# Editing a minibinder against an OmpR/PhoB-type domain

The target is an OmpR/PhoB-type domain-containing protein from Chloroflexota.

Target sequence: MMNEKIAKSPLSLRRSKVFTTSDGEVVIDLKRYRVTVRGEIVRLTPMEFRLLSALVRRAGQVVPHKTLLTEVWGPEYVDKTHYLKLYIRYLRRKIEKDPSKPRYILTKWGVGYYFKP

Starting minibinder: MKRVRLEMVVIDDGDDDDDDYDGNAKTEELEFSDFDDLYEKAKEAVRKYYGIKEDDEIELEKADPDPMVVFVRYRKKGEEPRIVGIQLELLN

Computed backbone of the complex, before any changes:
Amino acid sequence: MMNEKIAKSPLSLRRSKVFTTSDGEVVIDLKRYRVTVRGEIVRLTPMEFRLLSALVRRAGQVVPHKTLLTEVWGPEYVDKTHYLKLYIRYLRRKIEKDPSKPRYILTKWGVGYYFKP
Amino acid sequence: MKRVRLEMVVIDDGDDDDDDYDGNAKTEELEFSDFDDLYEKAKEAVRKYYGIKEDDEIELEKADPDPMVVFVRYRKKGEEPRIVGIQLELLN
Repeated sequence: MMNEKIAKSPLSLRRSKVFTTSDGEVVIDLKRYRVTVRGEIVRLTPMEFRLLSALVRRAGQVVPHKTLLTEVWGPEYVDKTHYLKLYIRYLRRKIEKDPSKPRYILTKWGVGYYFKP
Repeated sequence: MKRVRLEMVVIDDGDDDDDDYDGNAKTEELEFSDFDDLYEKAKEAVRKYYGIKEDDEIELEKADPDPMVVFVRYRKKGEEPRIVGIQLELLN
């Protein structure tokens, strides 16, 4: 065995608010507001990052439209689904390899969105 | 003067499972002097690209707190209202 070298896997940051997708292609550092996609740093606006963070914190769980709107924009935006739809489009264009066939940021029709780990 | 690229898309035109908004995207580059000028030009771009007449309803909504995203609501006479989402990207 490699003694101390094997103790530090790329995913040893589990306690540091870093999320890596199961395919290893998307790395989200919630503490540093940094996203790396397929090895390249991707710049998100503050609102894009807030939305992504809301989904990633609940990876694997569908987050309802109103929950996302309230958390990201505030309770006065609970009925402004056009905000959410547009920003999901922006996130997909920056994170998905093919935004028309999303792999990570997915729709639950009539309910909300979720992040696939 | 600064330059910006506008990308306009109708966002209430499909259900949530329509993941290809790019099929309806319209793009224009323009120059602007300040945000008031930019927002007025963005509204006029929507009027031009979507055929909105002088007596049709049109209203710009800022997407607070992001000044580089705006929405334009419009209603042509006898039609259902529509919402256009606009991303503004500064060019150098």

All structures and binding changes described here are computational predictions, not experimental observations.

## Candidate 1: Q87R

The binder's Q87, on strand 5, rests against target Y90. Under Q87R, predicted affinity moves upward. The arginine keeps that packing and forms a salt bridge with target E48, which probably outweighs the nearby positive charge of target K94. This candidate becomes the parent, the design on which further edits are made.

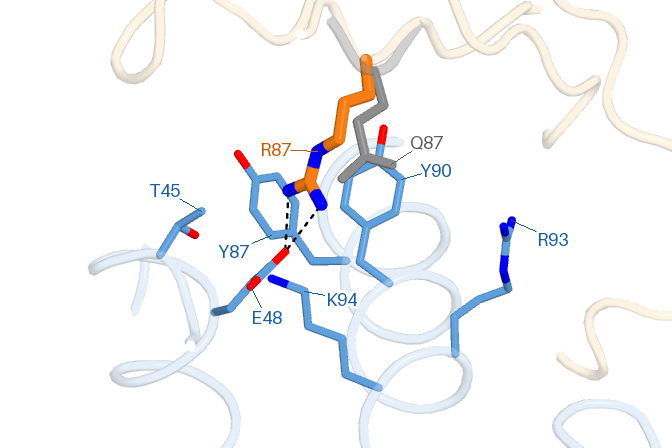
Q87R near target E48, Y90 and K94, with the old side chain gray, the new one orange and target residues blue. Only one of the repeated predictions is pictured each time, with dashes for its possible hydrogen bonds; the text follows the consensus of the predictions, so the two can differ.

## Candidate 2: E61F

On strand 3, binder E61 forms a salt bridge with target K80 and a hydrogen bond to target H82. For the E61F variant, we'd expect binding to be far weaker than the parent's. Phenylalanine can make neither bond and only grazes target Y83, so the site appears to need a polar partner. The edit is dropped.

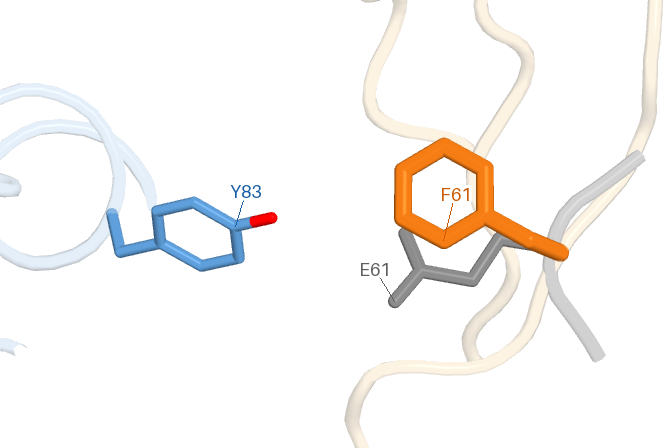
E61F beside target Y83, with the old binder laid onto the new pose.

## Candidate 3: D17M, D64M and F71T

Binder loop residue D17 hydrogen-bonds to target H65 and packs against T107 and Y113. On strand 3, binder D64 makes a backbone hydrogen bond to target Y77, while F71, on strand 4, lies against target H82, Y83 and L86. The takeaway for this trio is that predicted binding deteriorates, and the parent stays.

M64 settles against target W73, Y77, Y83 and Y87, but M17 merely brushes target W109. T71 keeps target H82 and Y83, hydrogen-bonding to the latter, yet no longer reaches L86. The losses at 17 and 71 may outweigh the new packing, though the edits cannot be judged separately.

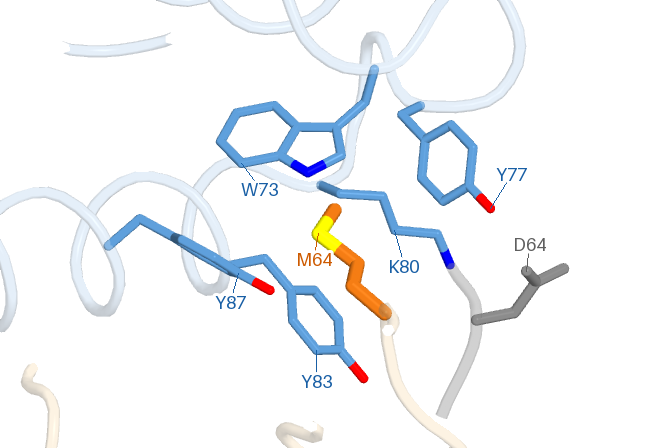
D64M among target W73, Y77, Y83 and Y87.

## Candidate 4: D64N

Binder D64, with its backbone bond to target Y77, now changes alone to its neutral amide counterpart. The predicted outcome for engagement of the target is essentially no change. N64 only skims target W73, Y77 and Y83, suggesting that neither the charge nor that bond contributes much. The parent keeps D64.

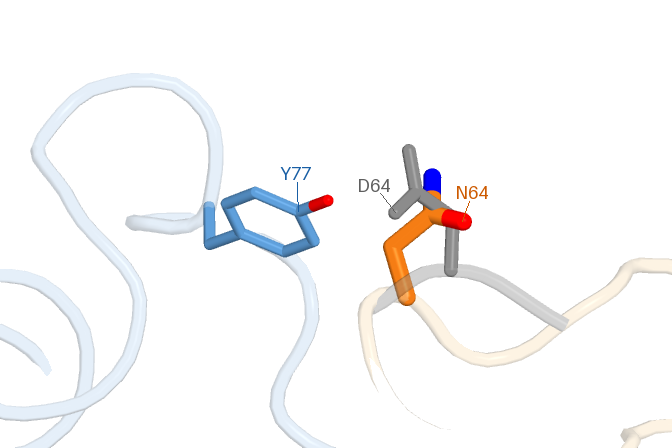
D64N beside target Y77.

## Candidate 5: D12S

Binder D12 sits in a loop, in marginal contact with target K85. Under D12S, modelled affinity scarcely moves. The serine hydrogen-bonds to that lysine, while the bond between binder D64 and target Y77 disappears. An exposed hydrogen bond often gains little over bonding to water, which may apply here. The edit is not kept.

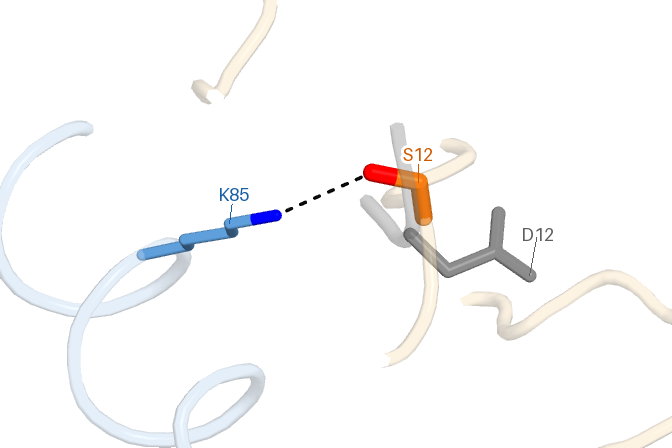
D12S beside target K85.

## Candidate 6: D15Q, D18H and G23E

Of these binder loop residues, D18 hydrogen-bonds to target T107, D15 lightly touches target W109 and G110, and G23 grazes target R89. We'd expect this variant to bind on par with the parent. Q15 just reaches target K85, and H18 and E23 find no lasting partner. The old contacts seem dispensable, and none of the edits is carried forward.

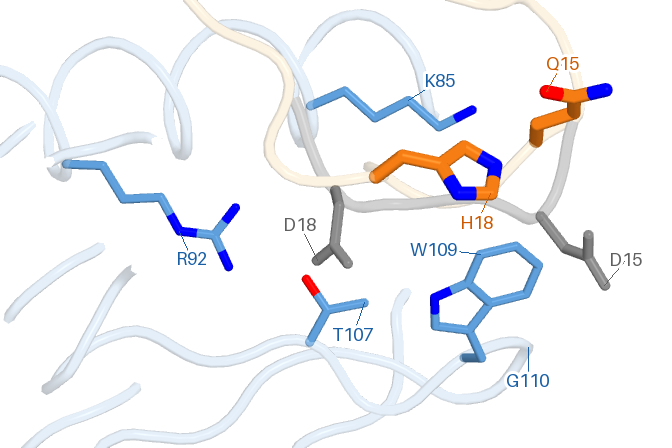
D18H and D15Q with target K85, T107, W109 and G110.

## Candidate 7: E7Q

On strand 1, binder E7 forms salt bridges with target R89 and R93. The takeaway for E7Q is that computed binding deteriorates. Glutamine retains only a hydrogen bond to target R93. Because the two side chains are nearly the same shape, the loss most likely reflects the missing negative charge. E7 stays.

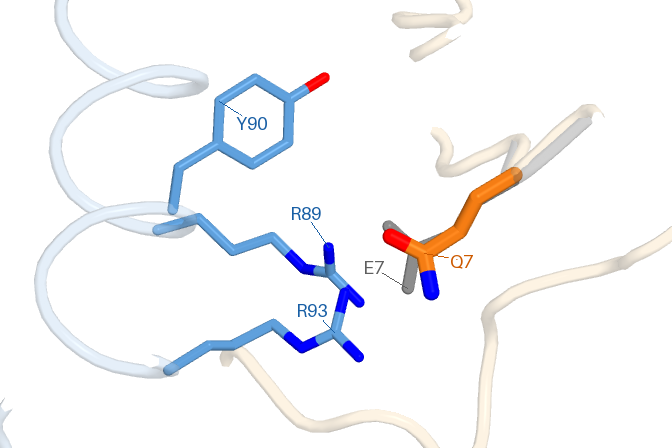
E7Q facing target R89, Y90 and R93.

## Candidate 8: D17F, K62D and R73A

Binder D17 contacts target H65, T107 and Y113. The binder's K62, on strand 3, and R73, on strand 4, only brush target Y83 and H82, respectively. The predicted outcome for target engagement is a large loss, and all three edits are discarded. The variant cannot be placed on the target with confidence, so no contacts explain the result or single out an edit.

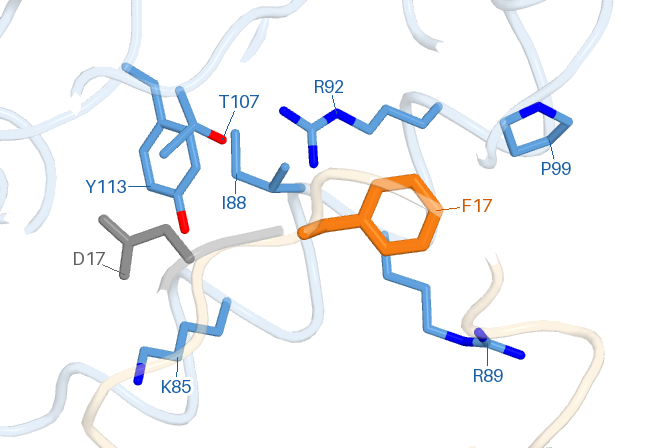
D17F near target R92, T107 and Y113, with the variant laid onto the earlier design's pose.

## Candidate 9: I11Y

Binder I11, in the loop after strand 1, packs against target H82 and L86. Under I11Y, predicted affinity moves sharply downward. The tyrosine lies on target K85 and L86, leaving H82, and binder E61 loses its hydrogen bond to that histidine too. Isoleucine's compact, branched shape may fit here in a way the ring cannot. The parent is unchanged.

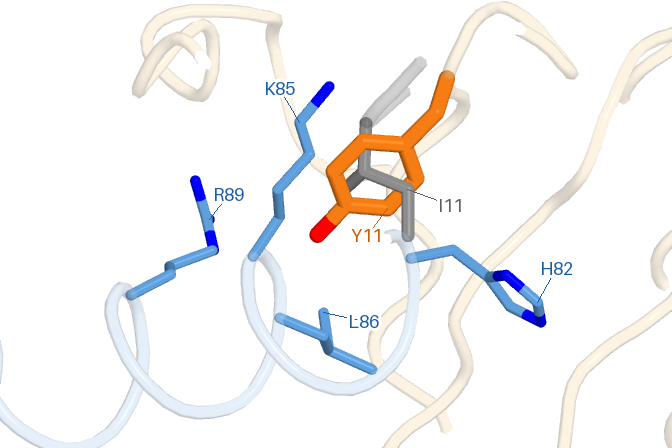
I11Y among target H82, K85, L86 and R89.

## Candidate 10: Y21M

In the parent, binder loop residue Y21 has no persistent contact with the target. For Y21M, we'd expect stronger binding than the parent's. Methionine packs against target K85 and R89, and the neighboring binder D22 gains salt bridges to target R89 and R93. A flexible, nonpolar chain plausibly suits the hydrocarbon stems of lysine and arginine. This becomes the new parent.

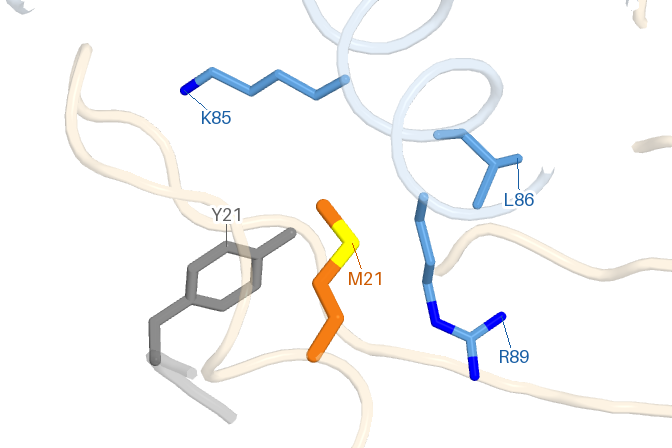
Y21M near target K85, L86 and R89, with the old binder laid onto the new pose.

## Candidate 11: I83V

Binder I83, on strand 5, packs against target H82. The takeaway for I83V is that modelled binding improves. Valine, one carbon smaller, keeps the contact while strand 3 readjusts: binder E61 replaces A63 in packing on target Y83, and binder A63 and D64 gain hydrogen bonds to target Y77 and W73, respectively. Less bulk may let the sheet seat better. V83 is carried forward.

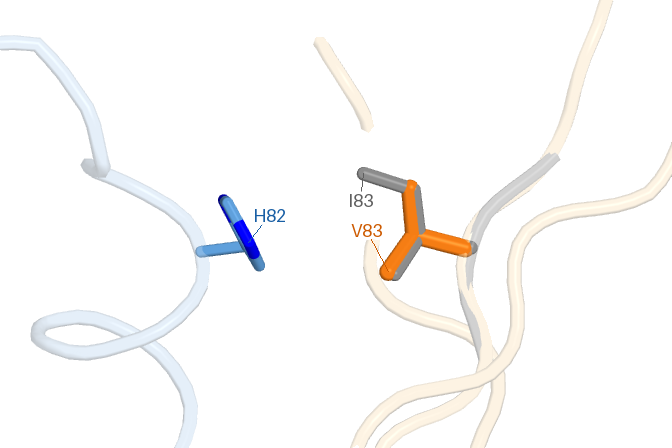
I83V beside target H82.

## Candidate 12: G14S

Binder G14 lies in the loop, just within reach of target K85. The predicted outcome of G14S is a loss of engagement. S14 makes a backbone hydrogen bond to that lysine, but the strand 3 contacts gained with I83V disappear as others form. The loop may depend on glycine's backbone freedom, and G14 is retained.

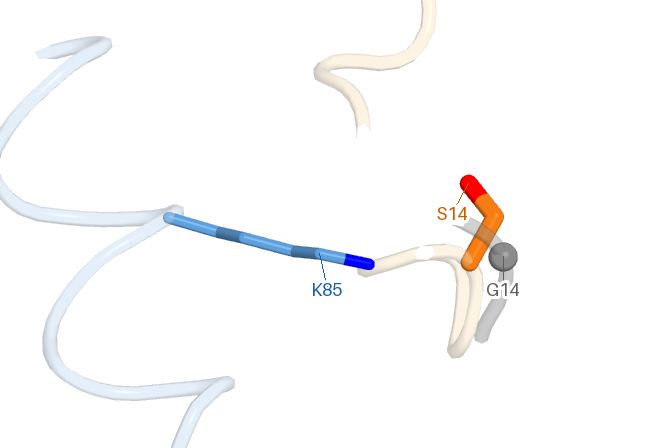
G14S beside target K85.

## Candidate 13: M68G

Binder M68, on strand 4, makes no sustained contact with the target. Under M68G, computed affinity moves downward. Glycine makes no contact either, but binder E61 loses its hold on target Y83, and binder D64 its bond to target W73. The effect is presumably indirect, perhaps because glycine loosens the strand. M68 stays.

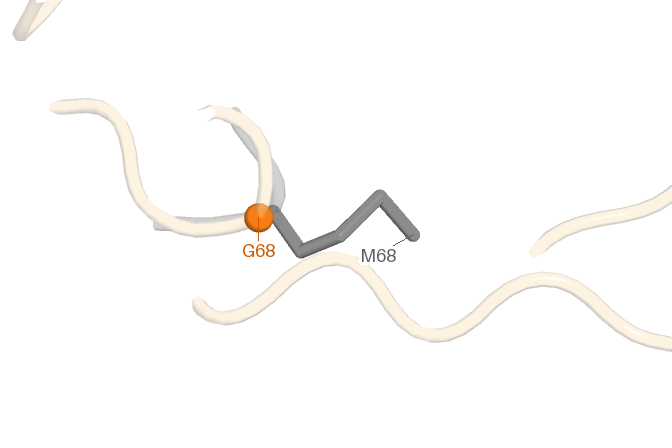
M68G, with no target residue close enough to be drawn.

## Candidate 14: I11M

In the current parent, binder I11 packs against target H82 and K85. For I11M, we'd expect far weaker binding than the parent's. Methionine keeps both contacts and adds target L86, yet binder A63 and D64 lose contacts with target Y77, W73 and Y83. As with tyrosine, giving up the branched shape may disturb how the binder sits. The edit is set aside.

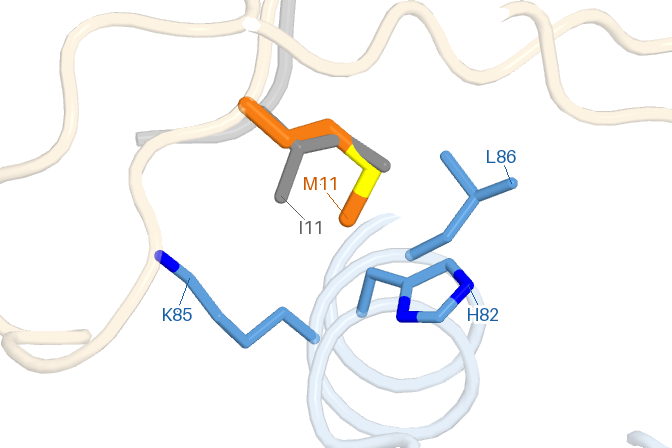
I11M among target H82, K85 and L86.

## Candidate 15: F35Y, D64F and P67E

Binder F35, in helix 1, and P67, in a loop, have no stable target contacts. Binder D64 now hydrogen-bonds to target W73 and Y87 and packs on Y83 and Y87. The takeaway for this combination is that predicted binding improves, making it the new parent.

F64 packs against target M47, W73 and Y83, a patch chemically suited to an aromatic ring. E67 lies against target T45, M47 and Y87, hydrogen-bonding to T45, Y87 and the M47 backbone. Y35 still makes no steady contact. The new contacts at 64 and 67 are plausible causes, but no candidate isolates any of the three edits.

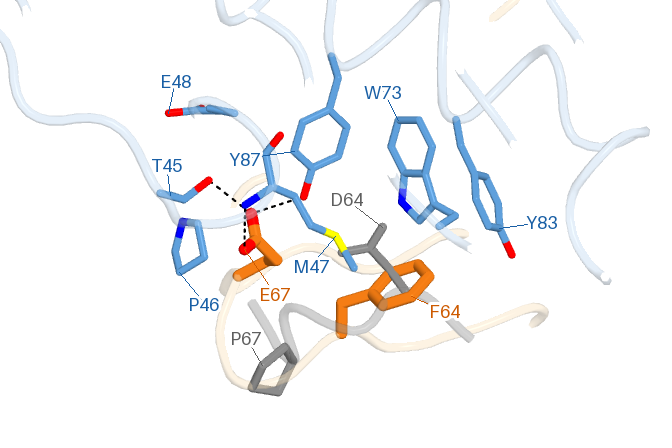
D64F and P67E with target T45, M47, W73, Y83 and Y87.

## Candidate 16: I11K

Binder I11 now packs against target H82, K85 and L86. The predicted outcome of I11K is a loss of engagement. Lysine touches all three plus target R89, but binder D19 loses its salt bridge to target K85, and binder M21 its packing on target R89. Shape again seems to matter, and a positive charge between those basic residues probably does not help. I11 is retained.

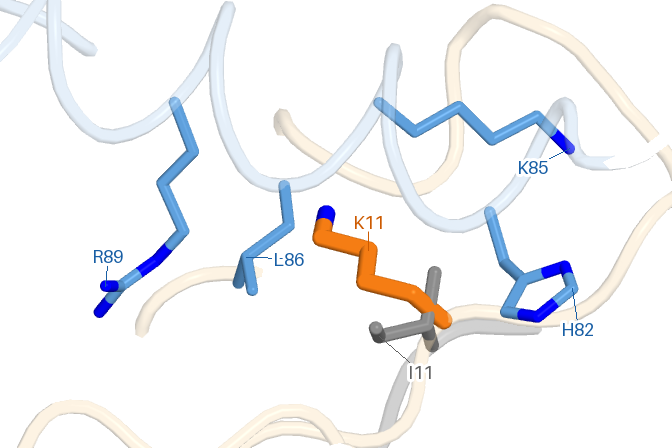
I11K among target H82, K85, L86 and R89.

## What the target asks of a binder

The best design is candidate 15, which carries Y21M, F35Y, D64F, P67E, I83V and Q87R. It is predicted to bind far better than the starting design, with a confidently modelled interface.

Final sequence: MKRVRLEMVVIDDGDDDDDDMDGNAKTEELEFSDYDDLYEKAKEAVRKYYGIKEDDEIELEKAFPDEMVVFVRYRKKGEEPRVVGIRLELLN

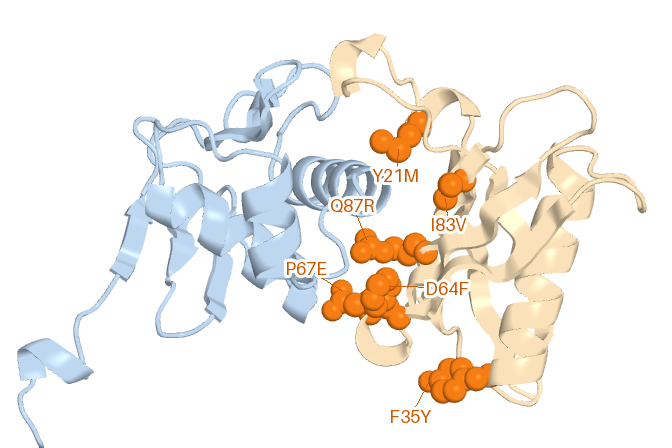
The whole final complex, with the target pale blue, the binder pale orange and side chains that differ from the start as orange spheres.

The predictions favor charges that complement the target's helical face. Acidic binder E7 and D22 meet target R89 and R93, binder E61 meets target K80 and H82, and binder R87 pairs with target E48 while resting on Y90.

Between these sites, they favor well-fitted nonpolar side chains: branched I11 against target H82, K85 and L86, flexible M21 along target K85 and R89, and small V83 at target H82. Binder F71 covers target H82, Y83 and L86, though it is never edited alone. Aromatic F64 and hydrogen-bonding E67 extend the interface toward target W73, M47 and T45, and are supported only as a set with Y35.

The predictions argue against neutralizing binder E7, putting phenylalanine at 61, or replacing I11 with tyrosine, methionine or lysine. They also favor keeping binder G14 and M68, which seem to support the interface indirectly. Touching more of this target does not by itself improve predicted binding.